User: A tryptophan on a strand of Cas5, a CRISPR-associated protein from Euryarchaeota, marks the site for this 78-residue minibinder.

Target: MQWVKLTLHFPSFFSYRIPDYSSQYALSVPLPSPSAIKLSLVATAIRTTGNVAEGERVFYAVRDADIRILPPEQIAINSVLIKRLKKKKNPTELETFEKTFGVREYVFFPDDVNLFIGCDDIDIAIKYFGMLRYLGSSDSMLYVKCIEKINEPPKSAIKAIADKEFAEAISKEPYIVYPVKDISKKAKFEQINPYSGKSGRNVFERKYYLIKARIKKGKKWKLLEIQC

Starting binder: SKLEEIMEKLSPKEREIARILKEFVRFLKKDLGPENREEIKEQLYFLADFFYKYTSGLSKEEMKEIADAVFEEVMENN

Co-folded model of the target and the binder:
């Protein structure tokens, strides 16, 4: 296992919309998922080389990678209720649209986010780490300030855990639970390649970030305080 | 503008914060509508206070000055 630390800088904020208003959005912590990180690296390899075969090499190099994240201790989240009109299925002249409600959350990191990637052979993918600009969404820009080979990630770094480990962990301590996706060890590159025409089954595996933190809430904001 | 004058005196990190505040107000104006000035100002002030507390070397008064300048520039322009 070879480990690399990436220091991620977000020059703006993340914004995302929760299309269905739900109490579950109170548990939303917008940390990058393992699948988002791995697929963004694959996309970066294809984009920078123009070579789908290089994307495939990177995919198999990072598919089984161990991803860990150490965010800042405080994260601000502002929530905005959005009223918008949605076209009705059966419109009338006076009711062409119907009102819908959603929530948009704006996420602010006061400092850089540390990402740790553990691979069996890091040299295949490491050249693309510094070229990373997006995670899962083209609206959330970042850049990599620093790349460092390390012996091991800090114990405080957040790891995505599998279903089997999840039930035991939450019975022992109060955690904030953030469900995420990882790439399945059984996934094949053709299942994620948009030009293959093959539909993917078992491409993703559900995992969980378990975060020791408090959420302080006001009317229009949340402050996530990660336990030190 | 007043915001431009303020930003010329800021460090690169502080200038970045000012740009984040400006983008935030722009998105709030779009999402909430310009008539919701009080709510937009309240959310802006919370975020400015957050950055004052956890990231910048600016005084509370300096951060409020930036926030006020951002608010006026975005809310007075279309």

How do they meet?

Reply: The binder's second helix lies against target Phe13, Tyr106 and Phe108, while its third reaches target Pro110 and that tryptophan, Trp221. Every structure and binding outcome here comes from computation rather than measurement.

User: What do p.Ile20Thr and p.Leu32Ile do in the binder's first trial?

Reply: The variant is predicted to bind much more tightly. Binder Thr20 keeps isoleucine's contacts with target Ser12 and Phe108 and adds a hydrogen bond to the target's Pro11 backbone. Binder Ile32 only grazes target Val80, where leucine packs. The new hydroxyl plausibly helps, though neither substitution is isolated. Both enter the parent sequence, the running best on which each trial builds.

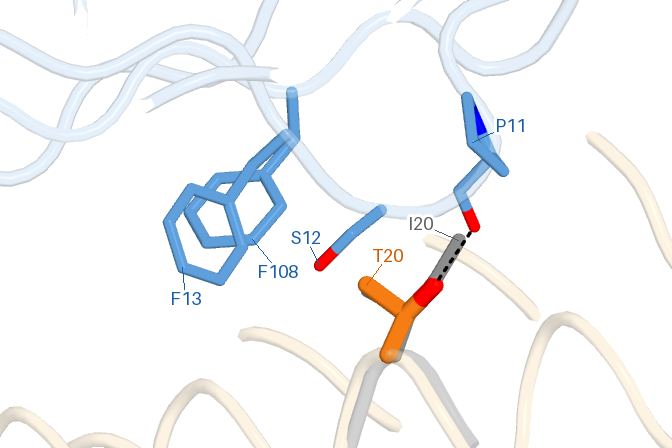
Close-up of p.Ile20Thr, with the old side chain gray, the new one orange, and target Pro11, Ser12 and Phe108 blue. In every panel, a dashed line is a polar contact in that particular model; the text follows the consensus of the predictions, so the two can differ.

User: What about p.Thr20His with p.Lys30Glu?

Reply: This pair is predicted to bind much more weakly, with no reliable placement. Binder Lys30 has no steady contact to lose, but a bulky histidine may not reproduce threonine's bond to target Pro11.

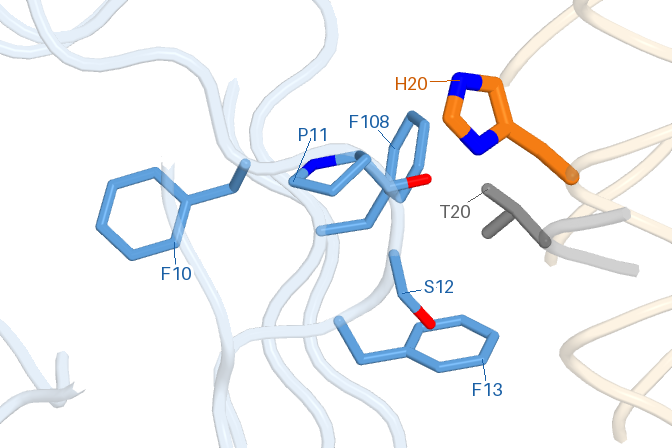
Close-up of p.Thr20His beside target Pro11, Ser12 and Phe108.

User: And p.Phe24Tyr with p.Phe50Met?

Reply: Much weaker binding is predicted, and the complex's arrangement is uncertain. In the parent sequence, Phe24 meets target Tyr106 and Phe108, while Phe50 covers target Ala76, Pro110 and Leu223. Adding a hydroxyl or losing a flat ring could disturb these largely nonpolar contacts.

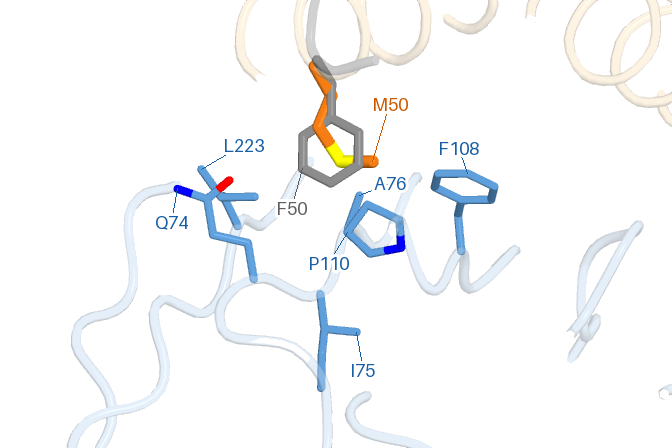
Close-up of p.Phe50Met among target Ala76, Pro110 and Leu223.

User: How do p.Lys13Phe and p.Phe46Met fare?

Reply: The design is expected to bind much more weakly, without a dependable pose. Beforehand, binder Lys13 brushes target Pro110 and binder Phe46 rests against target Trp221. Flexible methionine may replace that aromatic contact poorly, but either substitution could be responsible.

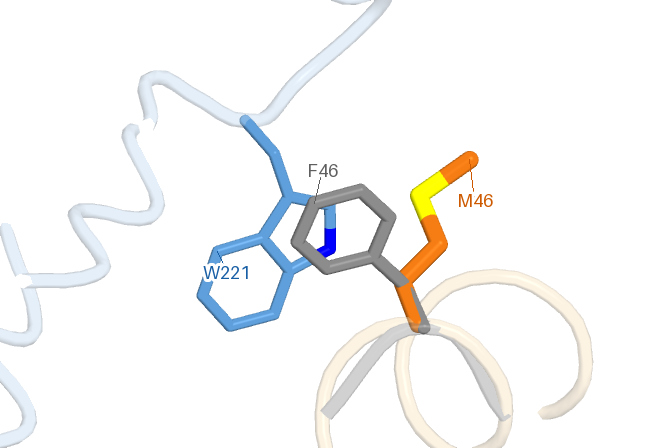
Close-up of p.Phe46Met, overlaid on the earlier pose, beside target Trp221.

User: What follows from p.Glu16Lys and p.Glu42Met?

Reply: Predicted binding is much weaker, and the new contacts cannot be trusted. Binder Glu16 originally hydrogen-bonds to target His9, whereas binder Glu42 has no consistent partner in the parent sequence. Disturbing that bond or removing two negative charges might matter.

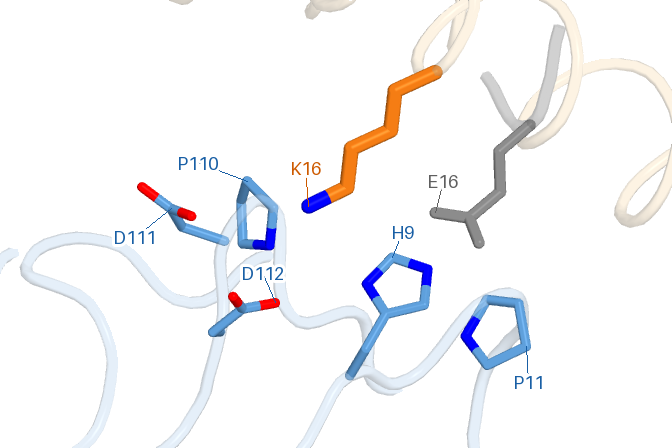
Close-up of p.Glu16Lys near target His9, Pro11 and Asp112.

User: What about p.Glu23Thr with p.Met75Ile?

Reply: This variant is predicted to bind more tightly, so both join the parent sequence. Binder Thr23 settles against target Phe13, which glutamate only skims; its methyl group may suit the ring. Binder position 75 has no steady target contact either way. Elsewhere, binder Gln43 gains a hydrogen bond to the target's Ser79 backbone. The credit cannot be divided.

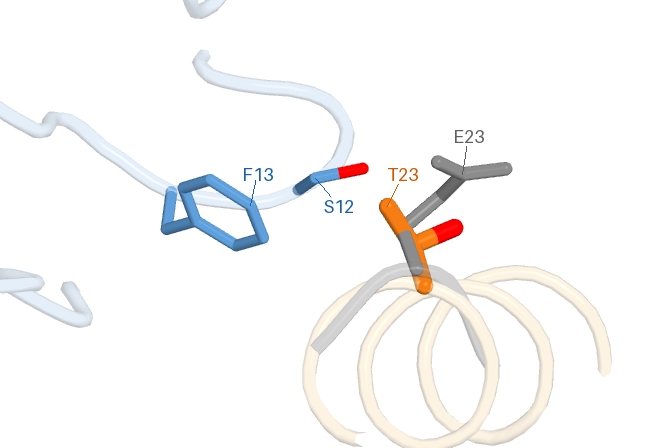
Close-up of p.Glu23Thr beside target Ser12 and Phe13.

User: How does the trial of p.Glu39Gln and p.Tyr54Leu go?

Reply: The binder is predicted to bind much more weakly. Its Gln39 still touches target Lys220, but its Leu54 retains only target Pro110, losing tyrosine's contacts with target Gln74 and Leu223. That suggests the ring's reach matters, although the lost charge may also contribute.

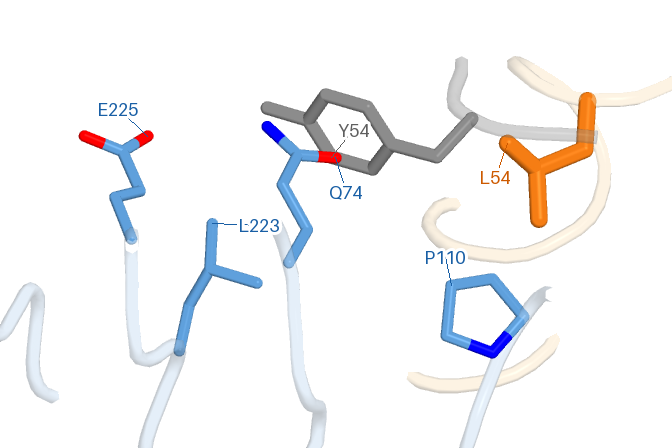
Close-up of p.Tyr54Leu with target Gln74, Pro110 and Leu223.

User: And p.Glu39Asp with p.Phe46Tyr?

Reply: Modelled binding weakens greatly, and no convincing pose emerges. In the parent sequence, Glu39 meets target Lys220, and Phe46 sits against target Ala76, Asn78 and Trp221. The shorter acid or the added hydroxyl may fit poorly.

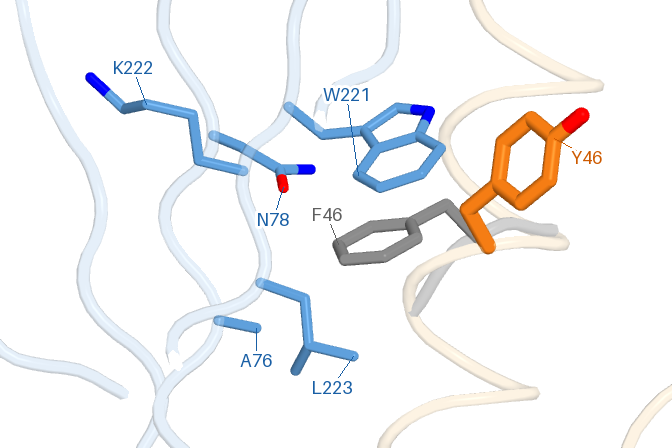
Close-up of p.Phe46Tyr, overlaid on the earlier pose, near target Ala76, Asn78 and Trp221.

User: What do p.Leu47Val and p.Phe50Tyr do?

Reply: Together they give much weaker predicted binding, with the placement unresolved. Both original binder residues touch target Phe108. Valine is shorter and less suited to helices, while tyrosine may push a polar group toward target Ala76 or Leu223.

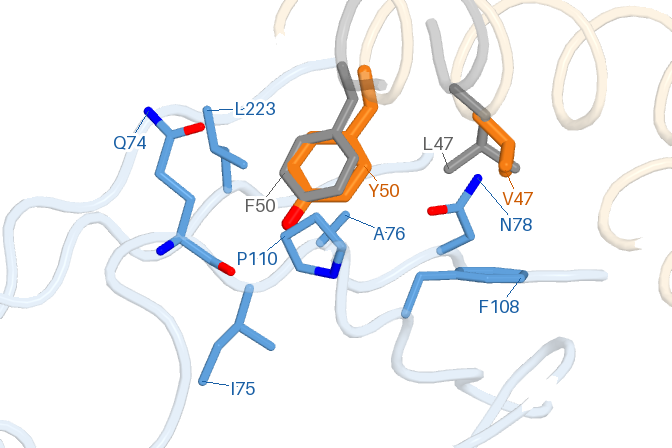
Close-up of p.Phe50Tyr and p.Leu47Val with target Ala76, Phe108 and Leu223.

User: What about p.Glu16Arg with p.Glu39Asp?

Reply: This design is predicted to bind more weakly. Binder Arg16 keeps a hydrogen bond to target His9 but leaves target Pro11. Binder Asp39 still meets target Lys220 and adds a salt bridge to target Lys219. Losses elsewhere, including binder Thr23's contact with target Phe13, may outweigh that gain.

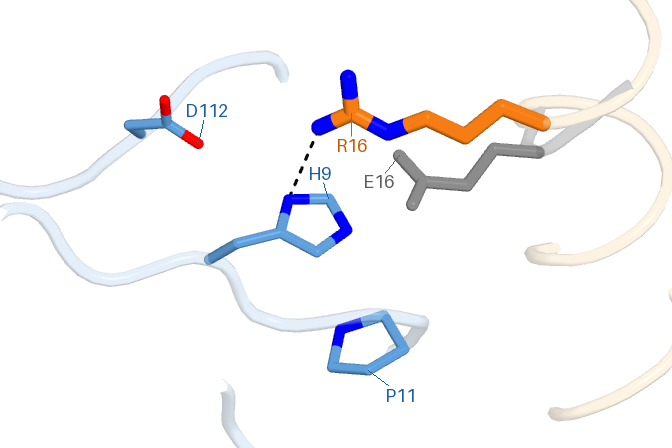
Close-up of p.Glu16Arg near target His9, Pro11 and Asp112.

User: And p.Glu16Asp with p.Phe46Trp?

Reply: Weaker binding is predicted. The binder's shorter Asp16 still bonds to target His9 but no longer packs against it or target Pro11. Binder Trp46 keeps target Ala76 and Trp221 while losing target Asn78. Binder Gln43 also loses its bond to target Ser79, perhaps displaced by the larger ring.

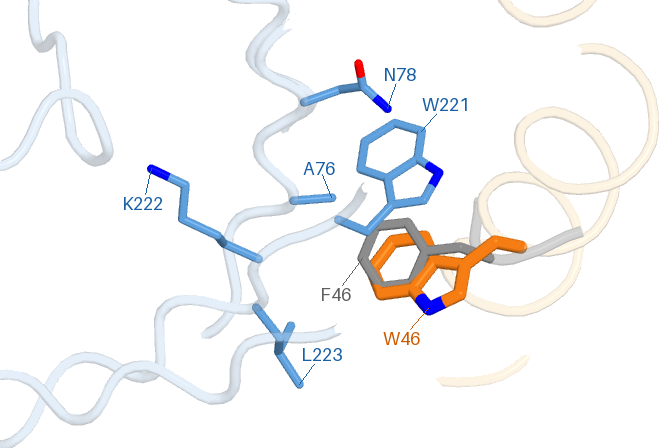
Close-up of p.Phe46Trp beside target Ala76, Asn78 and Trp221.

User: How do p.Phe27His and p.Lys30Arg fare?

Reply: The variant is predicted to bind more tightly and becomes the parent sequence. Binder His27 preserves phenylalanine's packing with target Phe13 and Tyr106, reaches target Arg104, and hydrogen-bonds to target Tyr106 and Asp139. A polar ring seems suited to this aromatic and charged patch. Binder Arg30, like lysine, makes no steady contact, though an indirect contribution remains possible.

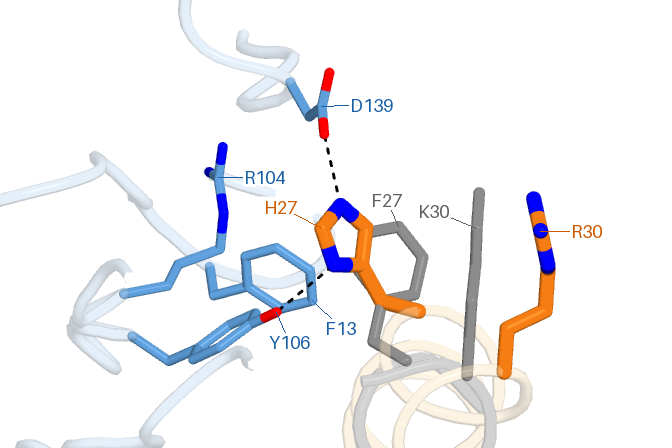
Close-up of p.Phe27His and p.Lys30Arg with target Phe13, Arg104, Tyr106 and Asp139.

User: What follows from p.Glu39Ile and p.Gln43Asn?

Reply: The computed result is much weaker binding. Binder Ile39 scarcely reaches target Lys220, glutamate's partner. Binder Asn43 bonds to target Asn78 but lacks glutamine's hydrogen bonds to the target backbone at Ser79 and Lys220, possibly because it is one carbon shorter.

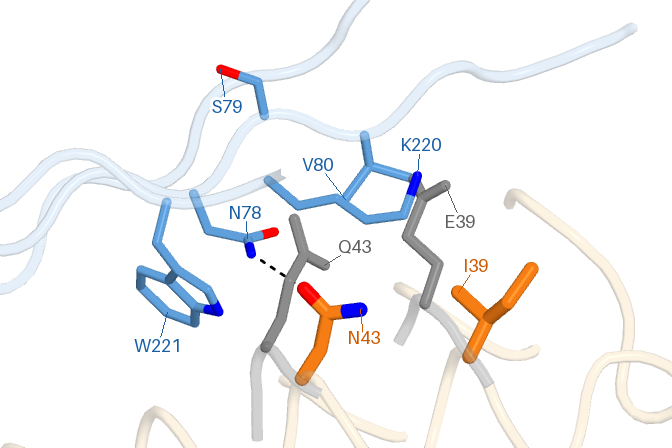
Close-up of p.Gln43Asn and p.Glu39Ile near target Asn78, Ser79 and Lys220.

User: What about p.Phe51Leu with p.Lys53Asn?

Reply: This pair is predicted to bind much more weakly. Binder Leu51 keeps target Pro110 but loses target Phe108, and binder Asn53 drops lysine's hydrogen bond to target Gln74. Both replacements may be too short.

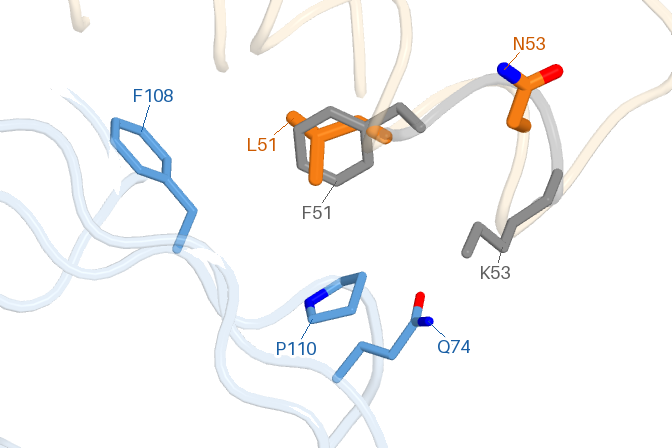
Close-up of p.Phe51Leu and p.Lys53Asn with target Gln74, Phe108 and Pro110.

User: And p.Phe24Tyr with p.Phe46Ile?

Reply: The design is expected to bind more weakly. Binder Tyr24 gains a hydrogen bond to target Asn78 and touches target Phe13, but leaves target Val80. Binder Ile46 retains target Trp221 and Leu223 while losing target Ala76. The new bond apparently does not repay the lost packing.

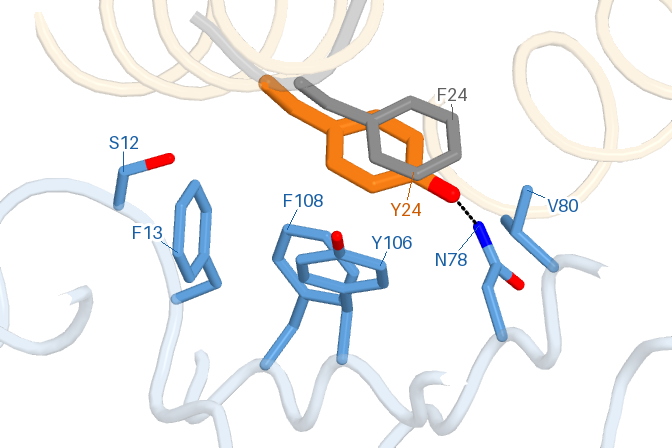
Close-up of p.Phe24Tyr among target Phe13, Asn78, Val80 and Tyr106.

User: Which design is best overall?

Reply: The one carrying p.Ile20Thr, p.Glu23Thr, p.Phe27His, p.Lys30Arg, p.Leu32Ile and p.Met75Ile. It is predicted to bind much more tightly than the start, with a confidently modelled interface.

Final binder: SKLEEIMEKLSPKEREIARTLKTFVRHLKRDIGPENREEIKEQLYFLADFFYKYTSGLSKEEMKEIADAVFEEVIENN

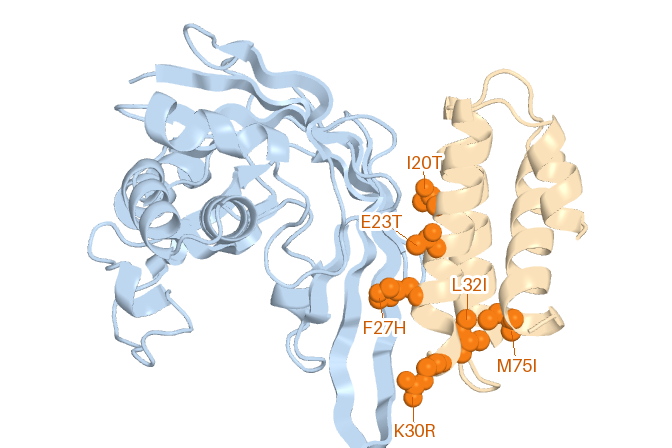
The whole final complex, with the target pale blue, the binder pale orange and the changed side chains as orange spheres.

User: What does this target want from a binder?

Reply: The predictions favor a nonpolar core of binder Phe24, Phe46, Leu47, Phe50 and Phe51, flanked by Tyr54, covering target Ala76, Phe108, Pro110 and Trp221. Around it, they favor polar side chains of suitable reach: binder Thr20 and Gln43 for the target backbone, binder Glu16 for target His9, binder Lys53 for target Gln74, and binder His27 for target Tyr106 and Asp139. Compact binder Thr23 suits target Phe13, and binder Glu39 stays beside target Lys220.

The predictions disfavor swapping the core phenylalanines, even for other aromatics, placing histidine at binder position 20, replacing binder Glu16 or Glu39, and shortening binder positions 43, 47, 53 or 54. Because substitutions come in pairs, each single-position preference remains an inference.